Scientist: The target is 8-oxo-dGTP diphosphatase from a Bacteroidales bacterium: MSAILRVTCAVIYDQGRVFAARRGPSGQQALKWEFPGGKIEAGETEEECLHRELAEELQMKVHIIARLQSFVHDYPGFTIELLPFFCRLLKPGHLALEHTNTGWFTPVELMGLDWAEADVALMEYVVMGLL

The starting minibinder is: MKEEIEKMIKEFGIKTPDELAFFMYIKIDKLVENVEEDEVLEAIFNLDELEEMVVELFLEMFEIDEENEEILENLIKIFEEAKKKLFERLKKKQ

Backbone model:
Amino acid sequence: MSAILRVTCAVIYDQGRVFAARRGPSGQQALKWEFPGGKIEAGETEEECLHRELAEELQMKVHIIARLQSFVHDYPGFTIELLPFFCRLLKPGHLALEHTNTGWFTPVELMGLDWAEADVALMEYVVMGLL
Amino acid sequence: MKEEIEKMIKEFGIKTPDELAFFMYIKIDKLVENVEEDEVLEAIFNLDELEEMVVELFLEMFEIDEENEEILENLIKIFEEAKKKLFERLKKKQ
């Protein structure tokens, strides 16, 4: 019935704050906040995908600390399986090449963002660990 | 302190080495951030004690294979980095 898209994402932590990025103005989840990442390509491991997507989208390099549990969300016509990695940034700074906004957020601030539907459960899990 | 970590494990349903690493990284980072200048030496000793307890719990909870050994090594490194940060504060004071 529905296709399953396996999507890595990065939960990037720094001193009580977590990085989030706002999607561009087109598409079904336009202008919603998300954890940065992308679809796994043929022949890639999850980790290779994560590093590739962060470099492409944000010019970021991260150190992976932990692989968090996967989260599944059903949209009409397809399903997202989020494959999250808890990370720290190796060098400060980034360049958002695809997102309209980015920021570093406290747990209270994270809960106030307008999240893409597929990211809400992961955000709630992350906030639980931050509190 | 060991009792506190066991409560955390139960409260958050920690069942994997990755989950333990996630929650412990945040806990250690908070501990280091909240250390007052006159508490630095005590904090270093408390981190040593905590590390010992976490390693014991890890070995009790999980079978050691190549993946889990790597995660345990990363956990130990988190403690080493935290203690180094605190030692640097002592050196600047002296």

Colleague: Every structure and outcome here comes from computation, not from an assay.

Scientist: Binder F23 rests against target G129, while binder E33 has no steady partner. Would F23H+E33R hurt the binder's grip?

Colleague: No, it is predicted to improve it, and this becomes the running best. R33 reaches target Q15 and H23 grazes target Y125 and G129, though binder F12 and I26 leave target M128 and G129, respectively. Either replacement could be responsible.

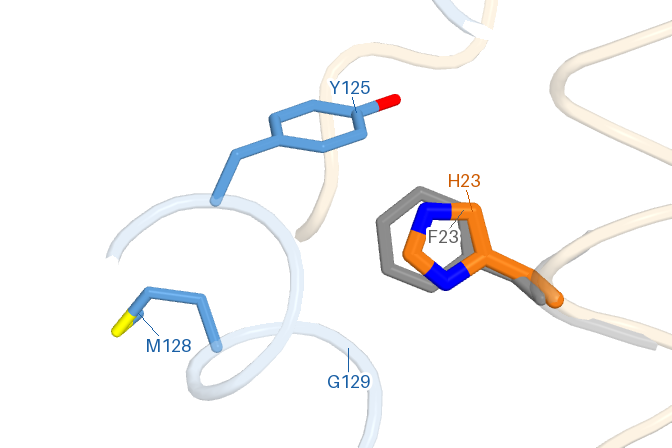
F23H near target Y125, M128 and G129, with the old side chain gray, the new one orange and target residues blue. These views use one predicted model apiece and draw its polar contacts as dashes; the text goes by what most predictions agree on, which may be fewer bonds.

Scientist: Binder E19 brushes target Q69 and Y125, and binder Y25 lies against target Y13, I65, F86 and R88. Does E19S+Y25M leave affinity intact?

Colleague: No, predicted affinity drops sharply. S19 still brushes target Y125 and M25 keeps the tyrosine's partners, so the contacts don't explain the loss.

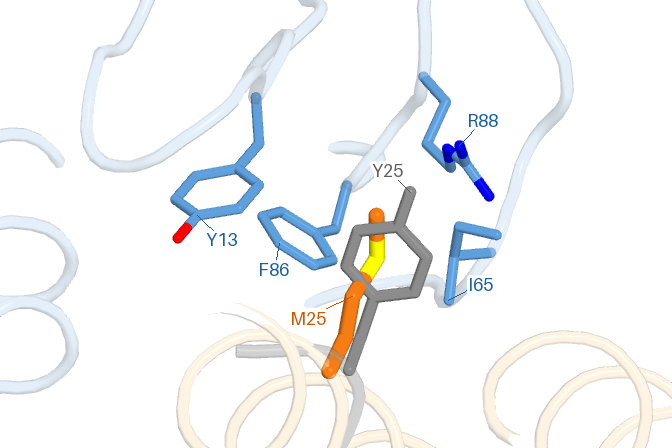
Y25M among target Y13, I65, F86 and R88.

Scientist: Is E19L alone, replacing that lightly touching glutamate, deleterious to binding?

Colleague: Yes, it is predicted to be. L19 only skims target L68 and Y125. A charged side chain may suit this edge of the interface better than a poorly buried hydrophobic one.

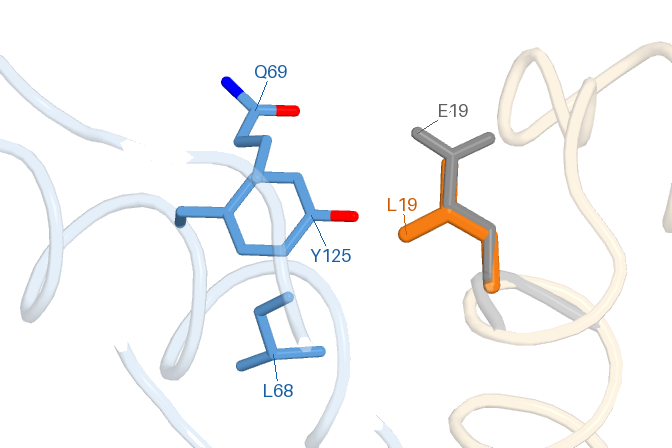
E19L near target L68, Q69 and Y125.

Scientist: Binder R33 leans on target Q15. Would E19L+R33M make the binder better?

Colleague: Probably not; it looks far worse. M33 still meets Q15 and L19 stays peripheral, but binder I26 loses target Y13. The drop exceeds that of E19L alone, suggesting that arginine's polar tip suits the area around Q15 better than methionine does.

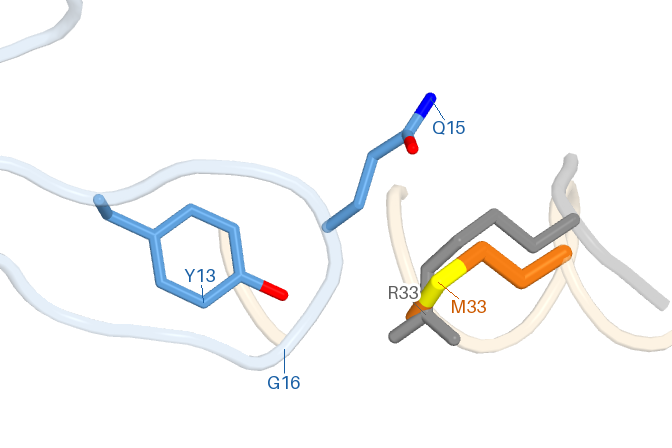
R33M near target Y13, Q15 and G16.

Scientist: Binder F22 nestles among target L68, F86, Y125 and G129. I only have budget for variants that improve binding. Does F22L qualify?

Colleague: It doesn't; predicted binding falls steeply. L22 keeps target L68 and F86 but loses Y125 and G129. Leucine seems too small to span this hydrophobic patch from strand to helix.

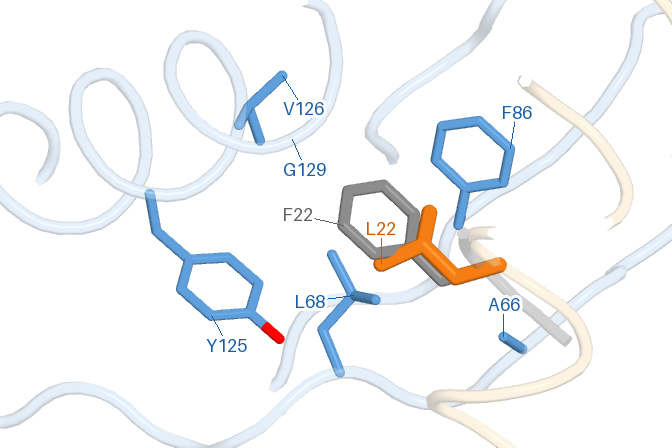
F22L among target L68, F86, Y125 and G129.

Scientist: Binder Y25 covers target Y13, I65, F86 and R88, and binder R33 meets target Q15. Would Y25R+R33N hurt the grip?

Colleague: Yes, it should weaken binding greatly. No reliable bound arrangement emerges. Arginine near target R88 and hydrophobic residues may be unfavorable, but its effect can't be separated from the asparagine's.

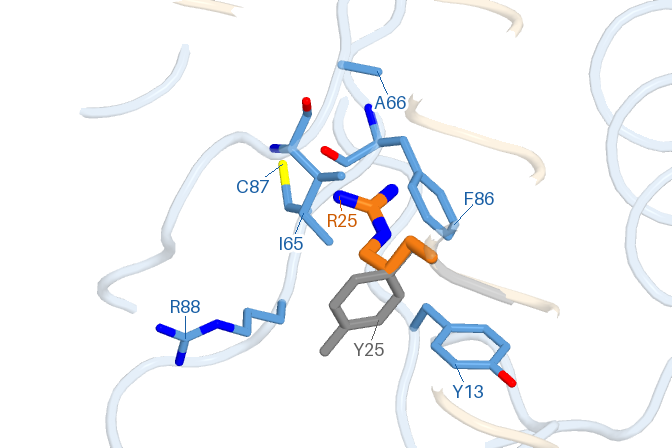
Y25R, laid onto the earlier design's pose, near target Y13, I65, F86 and R88.

Scientist: F58, in the binder's third helix, has no steady target contact. Does F58A leave affinity intact?

Colleague: Predicted affinity actually increases, so F58A joins the running best. A58 has no steady contact either. Binder F12 regains target M128, while binder D18 and Y25 stop packing against target R67 and R88, respectively, and binder K30 loses its hydrogen bond to target L130. The contacts don't explain the gain; perhaps the helices settle differently.

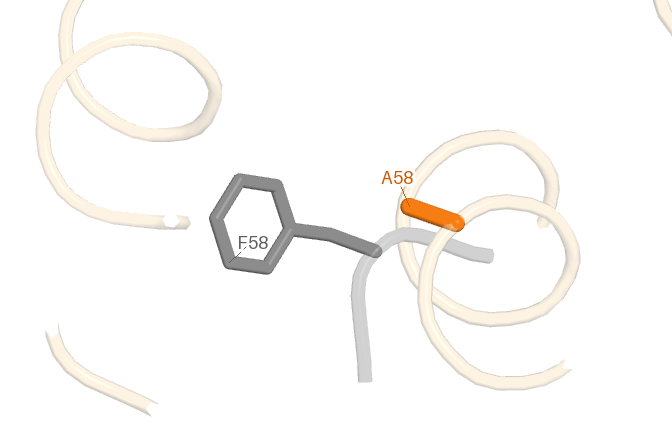
F58A, with no target residue close enough to draw.

Scientist: E81, in the binder's fourth helix, forms a salt bridge with target R88. Is E81Y deleterious?

Colleague: No, it is predicted to be advantageous, and it is carried forward. Y81 lies against R88, and binder K30 recovers its bond to the target's L130 backbone. An aromatic face can pair well with arginine, perhaps better than an exposed salt bridge does.

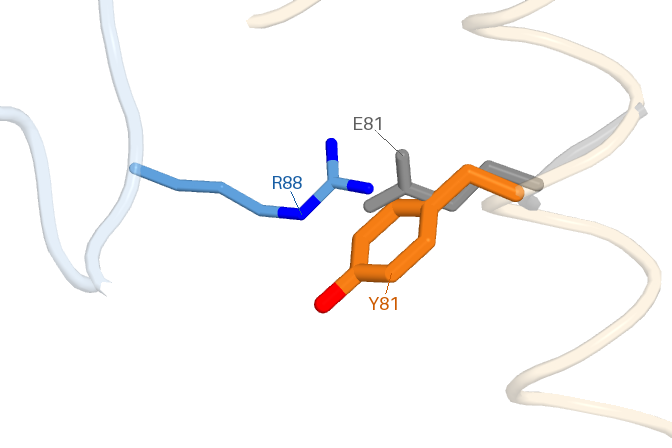
E81Y beside target R88.

Scientist: Binder D18 touches target A66 and hydrogen-bonds to the backbone of target R67. Would D18Q make the binder better?

Colleague: Probably not; it looks worse. Q18 keeps both contacts and adds packing against R67. Binder Y25 and I78 gain contacts, but binder F12, I26 and N74 lose target M128, G129 and I65, respectively. The longer side chain may shift how the binder sits.

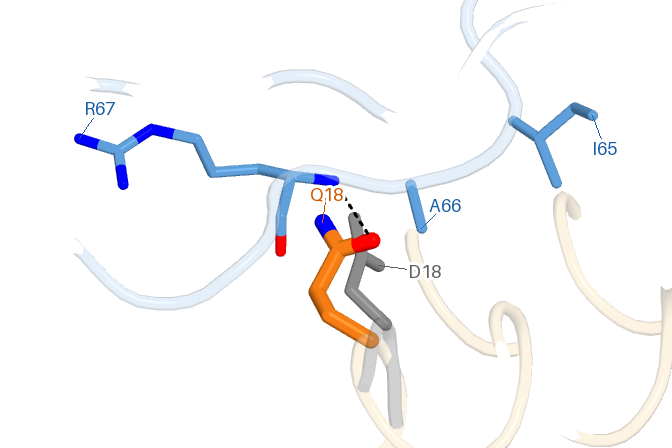
D18Q beside target I65, A66 and R67.

Scientist: D18V replaces the same hydrogen-bonding aspartate. Does it earn a place in my budget?

Colleague: It doesn't; computed binding goes far down, and the binder's placement becomes uncertain. Valine's side chain cannot hydrogen-bond. Together with glutamine, this suggests the target strand favors something both short and polar.

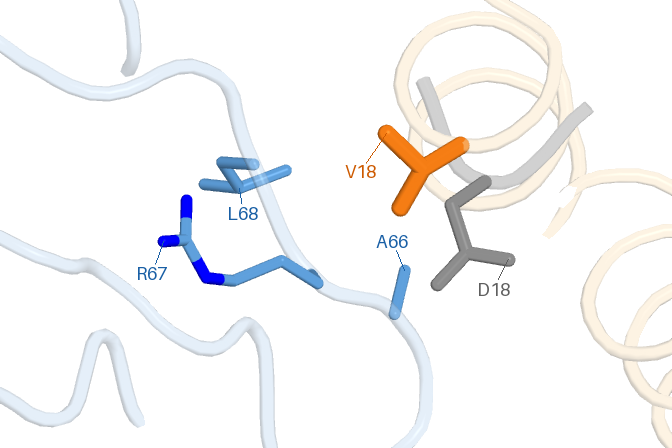
D18V, laid onto the earlier design's pose, beside target A66, R67 and L68.

Scientist: Binder E19 now grazes target R67, Q69 and Y125, and binder A21 just reaches target A66. Would E19L+A21K hurt the grip?

Colleague: Yes, predicted binding is much weaker. K21 hydrogen-bonds to the target's I65 backbone and L19 skims target Y125, but binder I26 and N74 lose target G129 and I65. Lysine may crowd the strand, though E19L could share the blame.

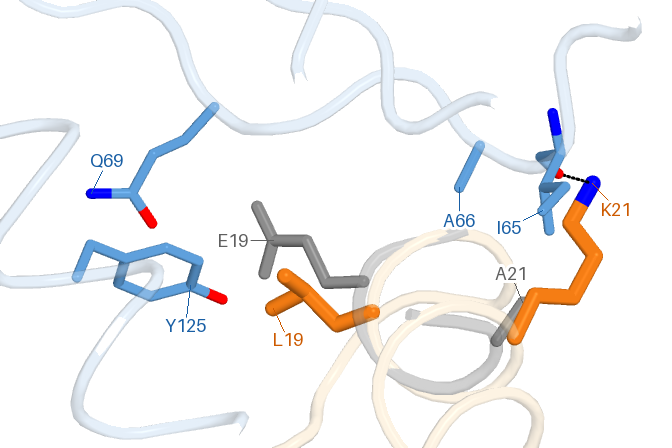
E19L+A21K near target I65, A66, Q69 and Y125.

Scientist: Back to binder F22, set among target L68, F86, Y125 and G129. Does F22Y leave affinity intact?

Colleague: No, modelled affinity drops sharply, with no dependable pose to inspect. The added hydroxyl probably finds neither room nor a polar partner in that patch.

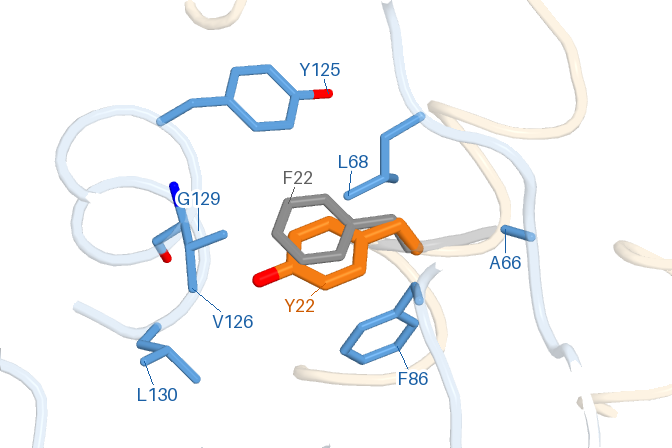
F22Y, laid onto the earlier design's pose, among target L68, F86, Y125 and G129.

Scientist: Binder I26 sits against target Y13, F86, G129 and L130 in the running best. Is I26T deleterious?

Colleague: Yes, strongly so in the prediction. T26 keeps only target Y13 and L130. Binder F22 picks up target V126, but binder K30 loses its bond to L130. Smaller, polar threonine probably fills this hydrophobic spot poorly.

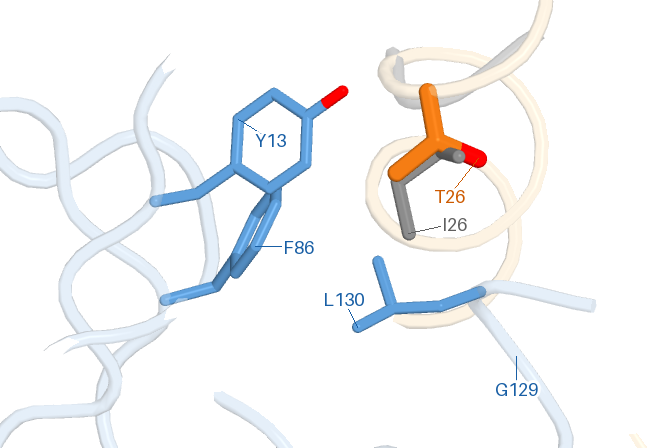
I26T among target Y13, F86, G129 and L130.

Scientist: Binder E19 touches the target lightly, and E36, in a binder loop, has no steady contact. Would E19L+E36P make the binder better?

Colleague: Probably not; it looks much worse. L19 now presses against target L68 and P36 gains no partner, while binder I26 and N74 lose target G129 and I65. Proline might strain the loop, but no variant isolates it.

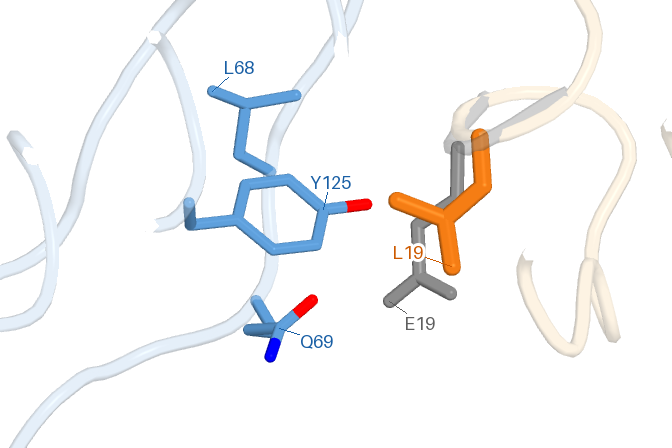
E19L near target L68, Q69 and Y125.

Scientist: Binder F22 still bridges target L68, F86, Y125 and G129. On the present running best, does F22L qualify for my budget?

Colleague: It doesn't; predicted binding again falls steeply. This time the binder can't be placed with confidence. That fits a need for phenylalanine's full, nonpolar ring.

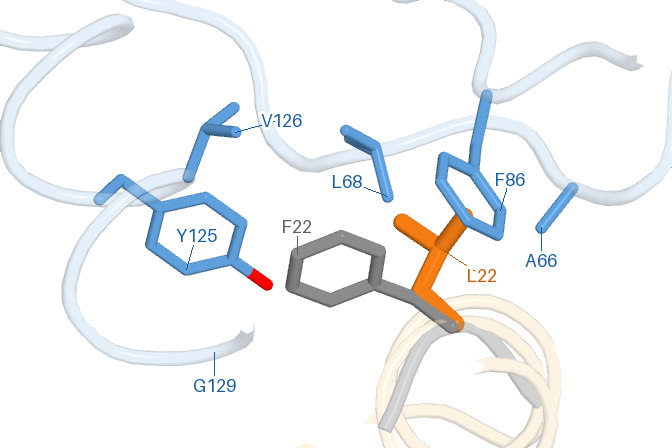
F22L, laid onto the earlier design's pose, among target L68, F86, Y125 and G129.

Scientist: E11, in the binder's first helix, has no steady target partner. Would E11K hurt the grip?

Colleague: No, binding is expected to hold about steady, and the running best stays as it is. K11 finds no partner either, which may be why the charge reversal is tolerated, although binder I26 loses target G129 and binder K30 loses its bond to target L130.

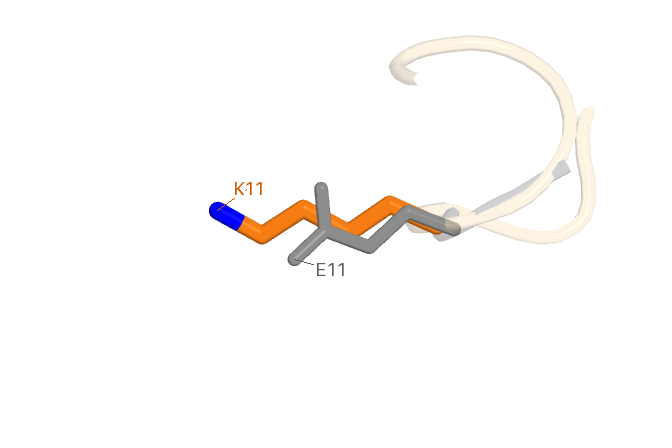
E11K, with no target residue close enough to draw.

Scientist: N74, in the binder's fourth helix, rests on target I65. Does N74D leave affinity intact?

Colleague: No, predicted affinity drops. D74 loses that contact, even as binder D18, Y25 and I78 gain packing against target R67, R88 and I65, respectively. A charged carboxylate probably suits the hydrophobic isoleucine less than a neutral amide does.

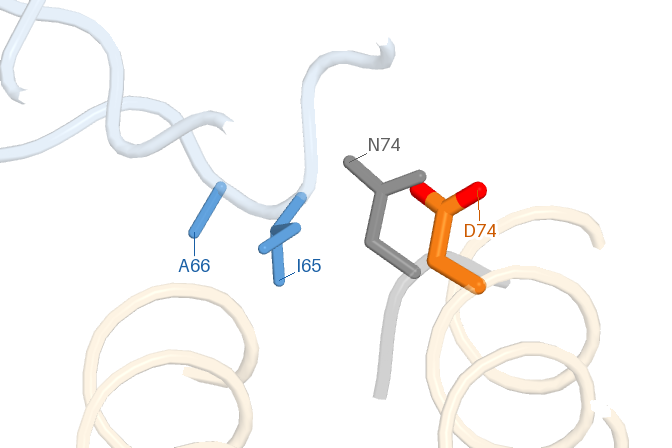
N74D near target I65 and A66.

Scientist: Which design comes out best overall?

Colleague: The one carrying F23H+E33R+F58A+E81Y. It is predicted to bind far better than the start, with a confidently modelled interface: MKEEIEKMIKEFGIKTPDELAFHMYIKIDKLVRNVEEDEVLEAIFNLDELEEMVVELALEMFEIDEENEEILENLIKIFEYAKKKLFERLKKKQ

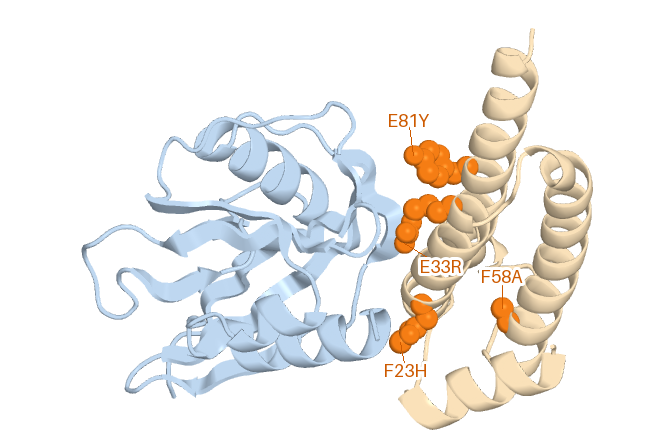
The final complex, with the target pale blue, the binder pale orange and side chains that differ from the start as orange spheres.

Scientist: So what does this target want from a binder?

Colleague: The predictions favor a hydrophobic center on the binder's second helix. Phenylalanine at 22 spans target L68, F86, Y125 and G129, and isoleucine at 26 covers target Y13, F86, G129 and L130. Tyrosine at 25 looks worth keeping, though it is only ever replaced alongside another residue.

Around that center, they favor a short, polar aspartate at 18 for the target's R67 backbone, glutamate at 19, neutral asparagine at 74 against target I65, aromatic tyrosine at 81 against target R88, and probably arginine at 33 by target Q15. Binder D29 and K30 hydrogen-bond to target Y13 and the L130 backbone, though no variant tests them. Away from the interface, alanine is preferred to phenylalanine at binder position 58.

In the binder, they argue against shrinking or adding polarity at 22 and 26, a longer or nonpolar side chain at 18, leucine at 19, and negative charge at 74.